Mutations in a nanobody designed against a Xanthomonadales thioesterase

The target thioesterase had the sequence MTIRDRRAVHNHLGTVHAIALCAMAELAAGLLAEAGLPAAMRWIPRGMSVEYLAKARGRMRATATFAEPPRVAAEGYTLPVEVVVVDPAGTAVLHARIAMWVSPRPRLGG

The starting nanobody had the sequence QVQLVESGGGLVQAGGTLKLSCAASGSISKIFEMAWYRQAPGKQRELVASILKGGSPDYADSVKGRFTISKDNAENTLYLRMNSLKPEDTAVYYCKALLIEGRRVSDYWGQGTQVTVSS

In silico complex, binder last:
Amino acid sequence: MTIRDRRAVHNHLGTVHAIALCAMAELAAGLLAEAGLPAAMRWIPRGMSVEYLAKARGRMRATATFAEPPRVAAEGYTLPVEVVVVDPAGTAVLHARIAMWVSPRPRLGG
Amino acid sequence: QVQLVESGGGLVQAGGTLKLSCAASGSISKIFEMAWYRQAPGKQRELVASILKGGSPDYADSVKGRFTISKDNAENTLYLRMNSLKPEDTAVYYCKALLIEGRRVSDYWGQGTQVTVSS
Repeated sequence: MTIRDRRAVHNHLGTVHAIALCAMAELAAGLLAEAGLPAAMRWIPRGMSVEYLAKARGRMRATATFAEPPRVAAEGYTLPVEVVVVDPAGTAVLHARIAMWVSPRPRLGG
Repeated sequence: QVQLVESGGGLVQAGGTLKLSCAASGSISKIFEMAWYRQAPGKQRELVASILKGGSPDYADSVKGRFTISKDNAENTLYLRMNSLKPEDTAVYYCKALLIEGRRVSDYWGQGTQVTVSS
């Protein structure tokens, strides 16, 4: 399953631009986890590593995918999510890897 | 290093069908996403369709319902089947592969194949 965000990001040079790209990556990963995990499992993001690859201009597209298939499990496990953000011409501007902690839902939460 | 070679372009009348192919070779094991982009004269290059390693496709709104992206993993070949072609689809079509190897992200592009749709 792929989740993408096609929003125009108005940038000036600097850290505000980088923070907006990271927010896109986190949102894409969260939407992927909500839609893609088995109903018996819950998730929490535990960390994110980010590589900034190029200047970001125009409407960005974030694509998130699980690095390995999600599964139902009796104990918690780490499920990495890979995210790449590209500009309208297809240039990759950011790569993020988000460590999701996936664990069983409480028996009453279902 | 990945090489991408497009084929299947040509001249077709409006309403017609074409199937583009992109043969991938080289160090292809870490492909994260493959895509078709197109560029018409005087316009910016734009996404047409993409497909993840796991097979999940996505389409630009302008081609949704008319174009189908697919991949043959045994032949390492990306396809774009284009139905109901319009003069507005006239462009050079490019194959793109995006690879992730740890922290390294690499983009590879083909040289393009011309698609011309006449009215």

The site comprised target strands bearing E51, R61, T63, T65, V84 and H95, with adjoining loops. Binder CDR1 and CDR2 lay near R61 to T65, CDR3 reached E51, V84 and H95, and the framework met R61, A89 and G90. Numbering is sequential along each chain, not an antibody scheme. All structures and binding outcomes were computed rather than measured.

Against the starting design, mutant F32H in CDR1 was predicted to be better. The phenylalanine had only packed against target T63, T65 and V84. Histidine hydrogen-bonded to both threonines and the T63 backbone while packing on A64, T65 and V84, so a polar ring apparently suited this hydroxyl-bearing strand. This mutant became the running best.

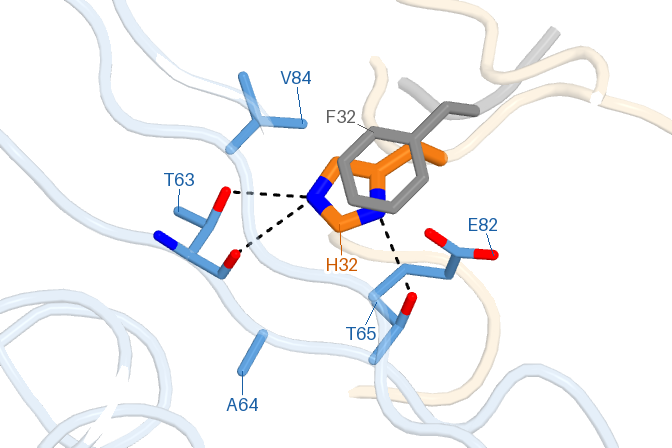
F32H beside target T63, T65 and V84, with the old side chain gray, the new one orange and target residues blue. These views use one predicted model apiece and draw its polar contacts as dashes; the text follows the consensus of the predictions, so the two can differ.

The predicted outcome of H32F with R103T was a large loss. Position 32 gave up its hydrogen bonds, and in CDR3 the neutral threonine still touched target E51 but could not replace arginine's salt bridge. Binder Y37 also lost its hydrogen bond to target R61.

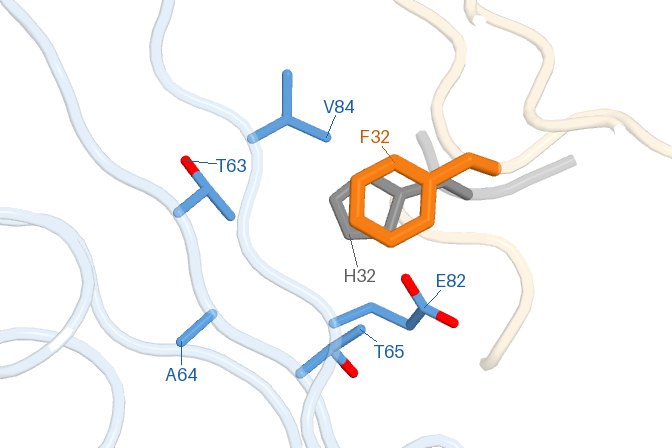
H32F with target T63, T65, E82 and V84.

With S50Q in CDR2, the modelled interaction was severely undermined. Serine had scarcely reached target R61, whereas glutamine packed against it and hydrogen-bonded to it. Binder E33 gained a hydrogen bond to T63, and H32 lost contact with A64. These contacts did not explain so large a decline.

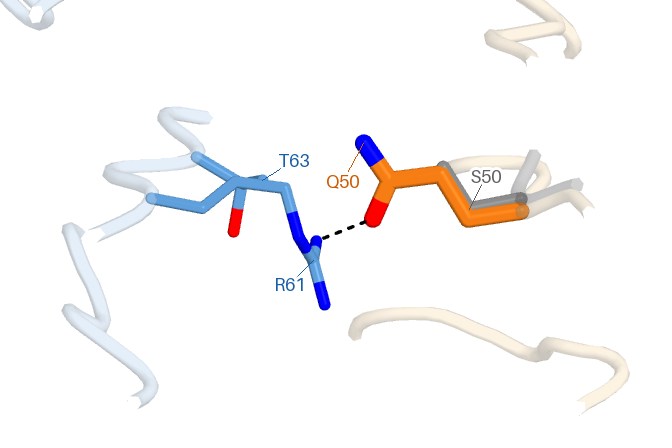
S50Q with target R61 and T63.

The H32N, E33Y, D58H variant was predicted to bind far more weakly than the running best, and could not be placed reliably. It replaced the hydrogen-bonding ring along with the acids that had paired binder position 33 with target R61 and position 58 with R4. Losing this charge complementarity may have contributed.

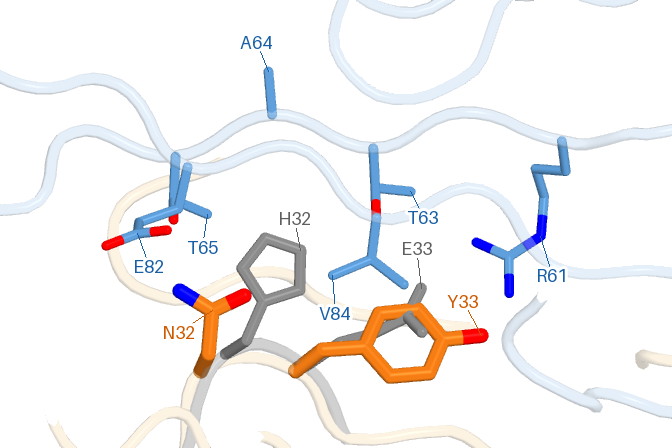
H32N and E33Y laid onto the earlier design's pose, with target R61, T63 and T65.

Compared with the running best, the CDR3 mutant L98N, I100V, V105I was predicted to be far worse, and its pose shifted. Asparagine only grazed target V84, where leucine had packed. The shorter V100 kept E82 and H95 but lost V84, while I105 retained L53 and H95. Poorer hydrophobic cover of V84 was a plausible cause.

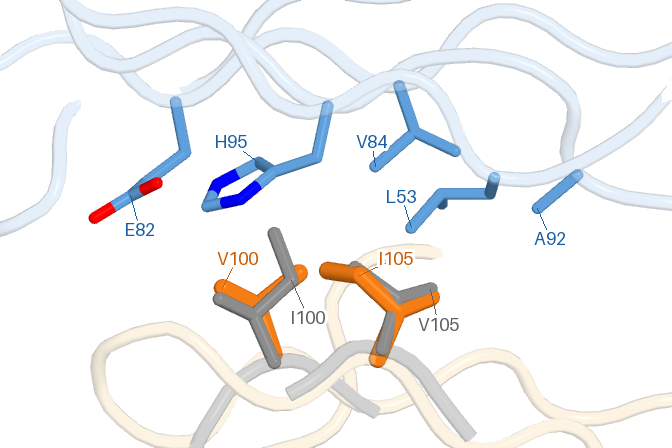
I100V and V105I with target L53, E82, V84 and H95.

For S50Y with P57T, both in CDR2, the computed outcome was an improvement. Tyrosine extended across target R61 and T63, where serine had made little contact, and binder E33 gained a hydrogen bond to T63. Position 57 had no stable contact before or after. Packing by the ring was the likelier explanation, although it was not isolated, and both mutations were carried forward.

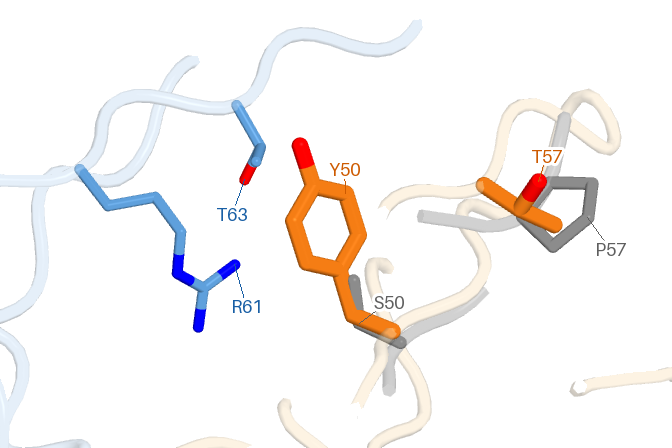
S50Y and P57T with target R61 and T63.

L52G with G102L greatly weakened the predicted interaction. Glycine removed the CDR2 packing on target T63 and T65, and L102 in CDR3 found no lasting contact where glycine had brushed H95. Binder H32 gained E82 but lost A64 and a hydrogen bond to T63, while K53 left T65. A side chain at 52 may have helped to seat these neighbours.

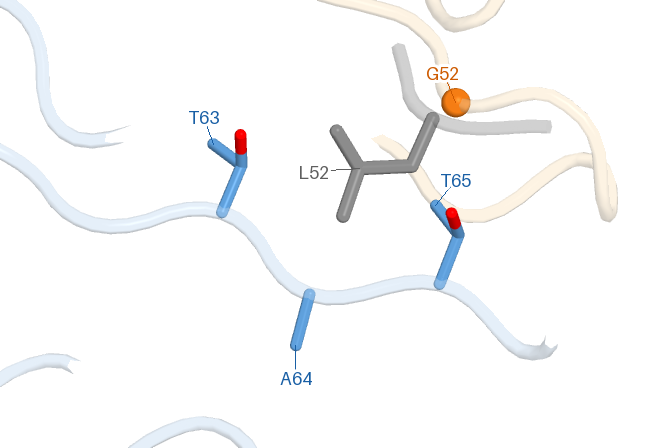
L52G with target T63, A64 and T65.

The E33Y, I100V variant was expected to be a much weaker binder than the running best, and yielded no dependable pose. Glutamate had formed a salt bridge to target R61 and a hydrogen bond to T63, while isoleucine had covered E82, V84 and H95. Either the lost charge or the shorter side chain could have been responsible.

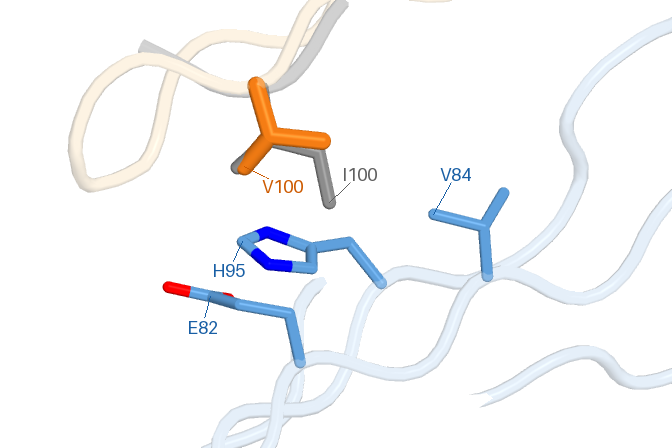
I100V laid onto the earlier design's pose, with target E82, V84 and H95.

Relative to the running best, mutant L52T, K96N, D107A was predicted to be better. Threonine kept target T63 but released T65. In CDR3, position 96 lost its hydrogen bond to the G90 backbone, and 107 its faint contact with G90. Binder V105 gained packing on V84 and A92 as L98 drew back from V84. This repacking may have outweighed the losses, though no single mutation could be credited. All three were kept.

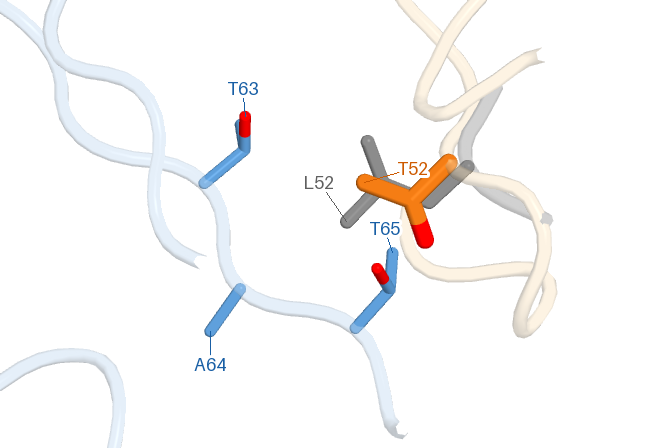
L52T with target T63, A64 and T65.

The outcome of G54L, G102Y and R103H was a loss in predicted engagement. In CDR2, L54 reached target L32, where glycine had skimmed T65, and Y102 made no steady contact. H103 packed on R97 instead of forming arginine's salt bridge to E51. Binder K53 also lost a hydrogen bond to the F66 backbone, and V105 lost A92, so the new packing apparently did not compensate.

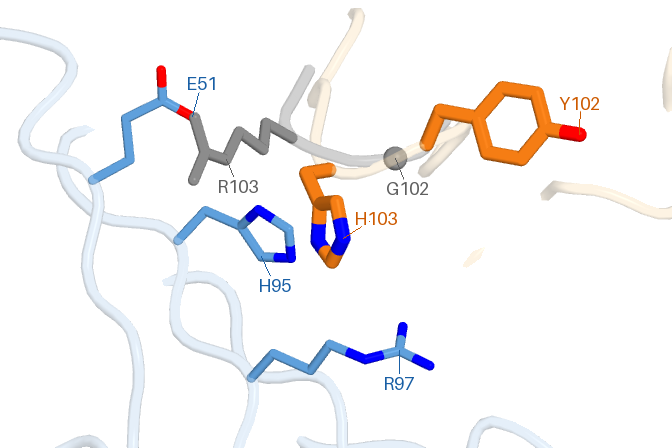
R103H and G102Y with target E51, H95 and R97.

Y50F left the modelled interaction essentially undisturbed. Phenylalanine packed on target R61 and T63 as tyrosine had, suggesting that the ring mattered and the hydroxyl did not. The running best retained tyrosine.

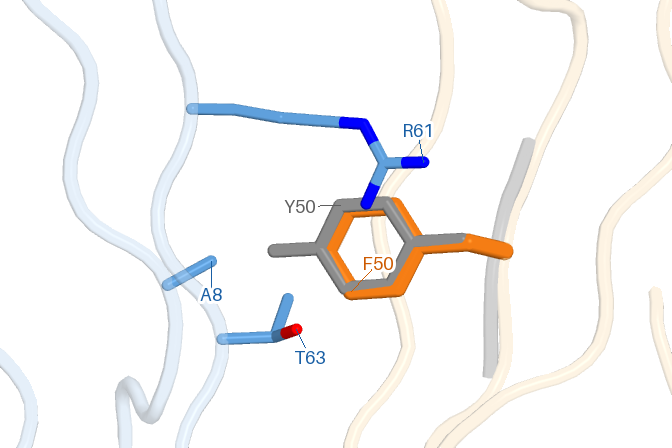
Y50F with target R61 and T63.

The H32F, E33M, V105F variant was predicted to bind far less well than the running best, with no credible placement. It removed the CDR1 side chains' hydrogen bonds and salt bridge. It also put a bulky ring where valine had fitted among target L53, V84, A92 and H95, although crowding there could only be conjectured.

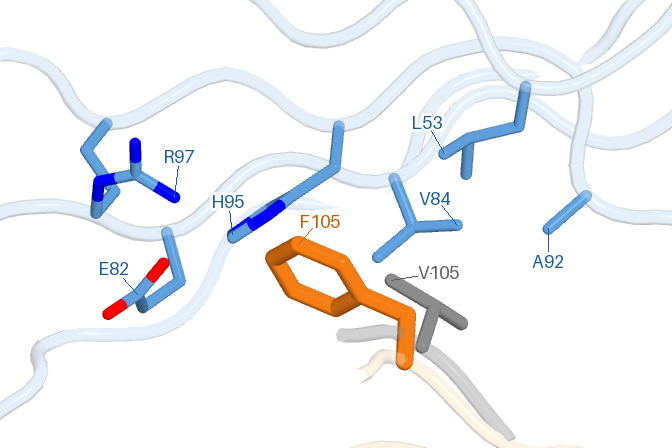
V105F laid onto the earlier design's pose, with target L53, V84, A92 and H95.

Against the running best, mutant H32F, Y50S, T52L, which restored three starting residues, was computed to be far worse. F32 packed without hydrogen bonding, and S50 hardly met target R61. Leucine regained T65, but binder K53 lost T65 and F66, and V105 lost A92. The result agreed with the earlier gains without separating their contributions.

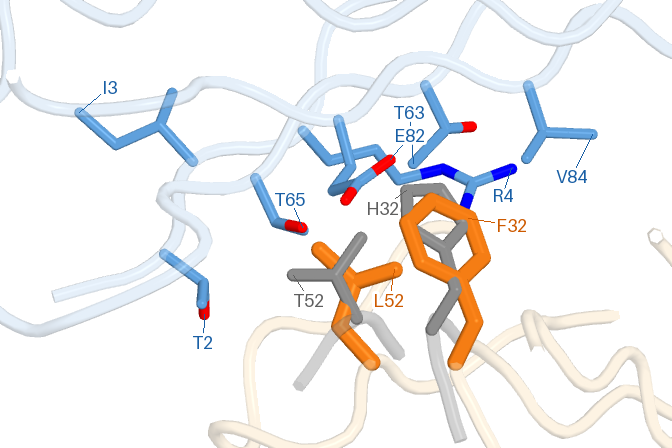
H32F and T52L with target T63, T65 and V84.

For H32Y, E33D and I100R, the predicted outcome was a large loss, and the pose was too uncertain to interpret. Tyrosine was bulkier than the histidine beside target T63 and T65, aspartate kept the charge but had less reach toward R61, and arginine brought charge to the packing site at V84. Any of these might have impaired the fit.

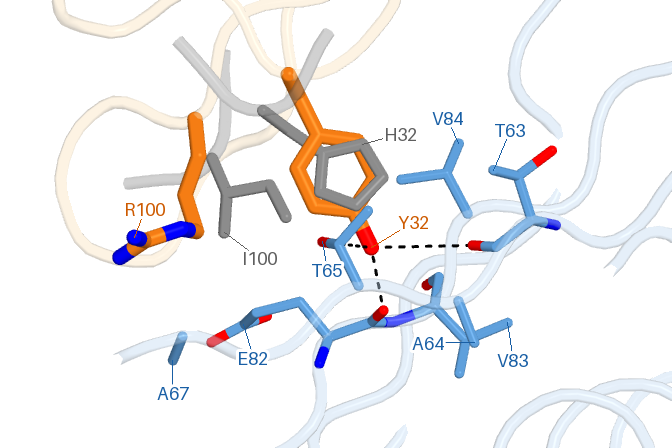
H32Y and I100R laid onto the earlier design's pose, with target T63, T65, E82 and V84.

Owing to G54Y, the predicted interaction was undermined. Tyrosine added packing on target T65 and F66, where glycine had offered almost none, but binder K53 lost its hydrogen bond to the F66 backbone. The same bond had disappeared in the mutant containing G54L, suggesting that glycine allowed the loop shape it required.

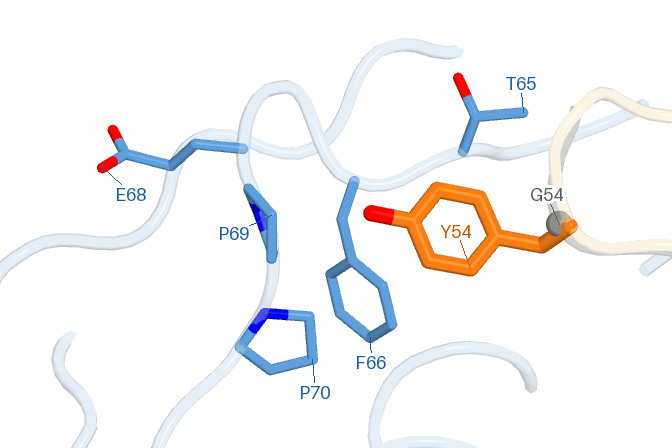
G54Y with target T65 and F66.

The L98A, V105A variant was modelled as a far weaker binder than the running best, and settled into no reliable pose. L98 had only lightly touched target V84, V86 and G90, whereas V105 had packed on L53, V84, A92 and H95. Alanines were probably too small to cover this largely hydrophobic patch.

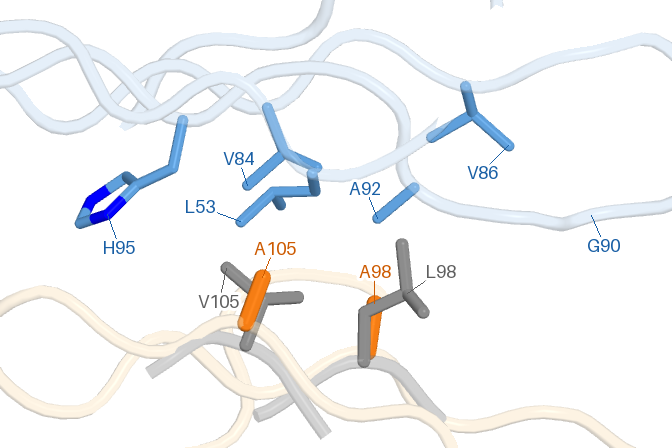
V105A and L98A laid onto the earlier design's pose, with target L53, V84, V86, A92 and H95.

The best design overall carried F32H, S50Y, L52T, P57T, K96N and D107A. It had a confidently modelled interface and was predicted to bind far better than the start. Its sequence was QVQLVESGGGLVQAGGTLKLSCAASGSISKIHEMAWYRQAPGKQRELVAYITKGGSTDYADSVKGRFTISKDNAENTLYLRMNSLKPEDTAVYYCNALLIEGRRVSAYWGQGTQVTVSS

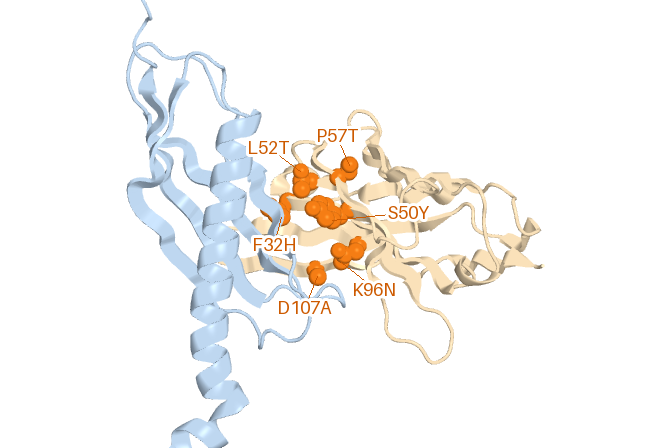
The final complex, with the target pale blue, the binder pale orange and side chains that differ from the start as orange spheres.

Along the target strand from R61 to T65, the predictions favored histidine at binder position 32 for hydrogen bonding to the threonines, glutamate at 33 opposite R61, and an aromatic ring at 50. Threonine at 52 was accommodated, and glycine at 54 appeared to let K53 reach the F66 backbone. In CDR3 they favored the aliphatic I100 and V105 over target V84 and H95, with R103 opposite E51. Framework Y37, R45 and L47 completed the interface at R61 and the A89 loop, but were never varied.

The predictions argued against phenylalanine at 32, glutamine at 50 and bulk at 54. They also disfavored replacing E33 or R103, removing the side chain at 52 and shrinking the CDR3 hydrophobic residues, although that evidence came only from combined mutations.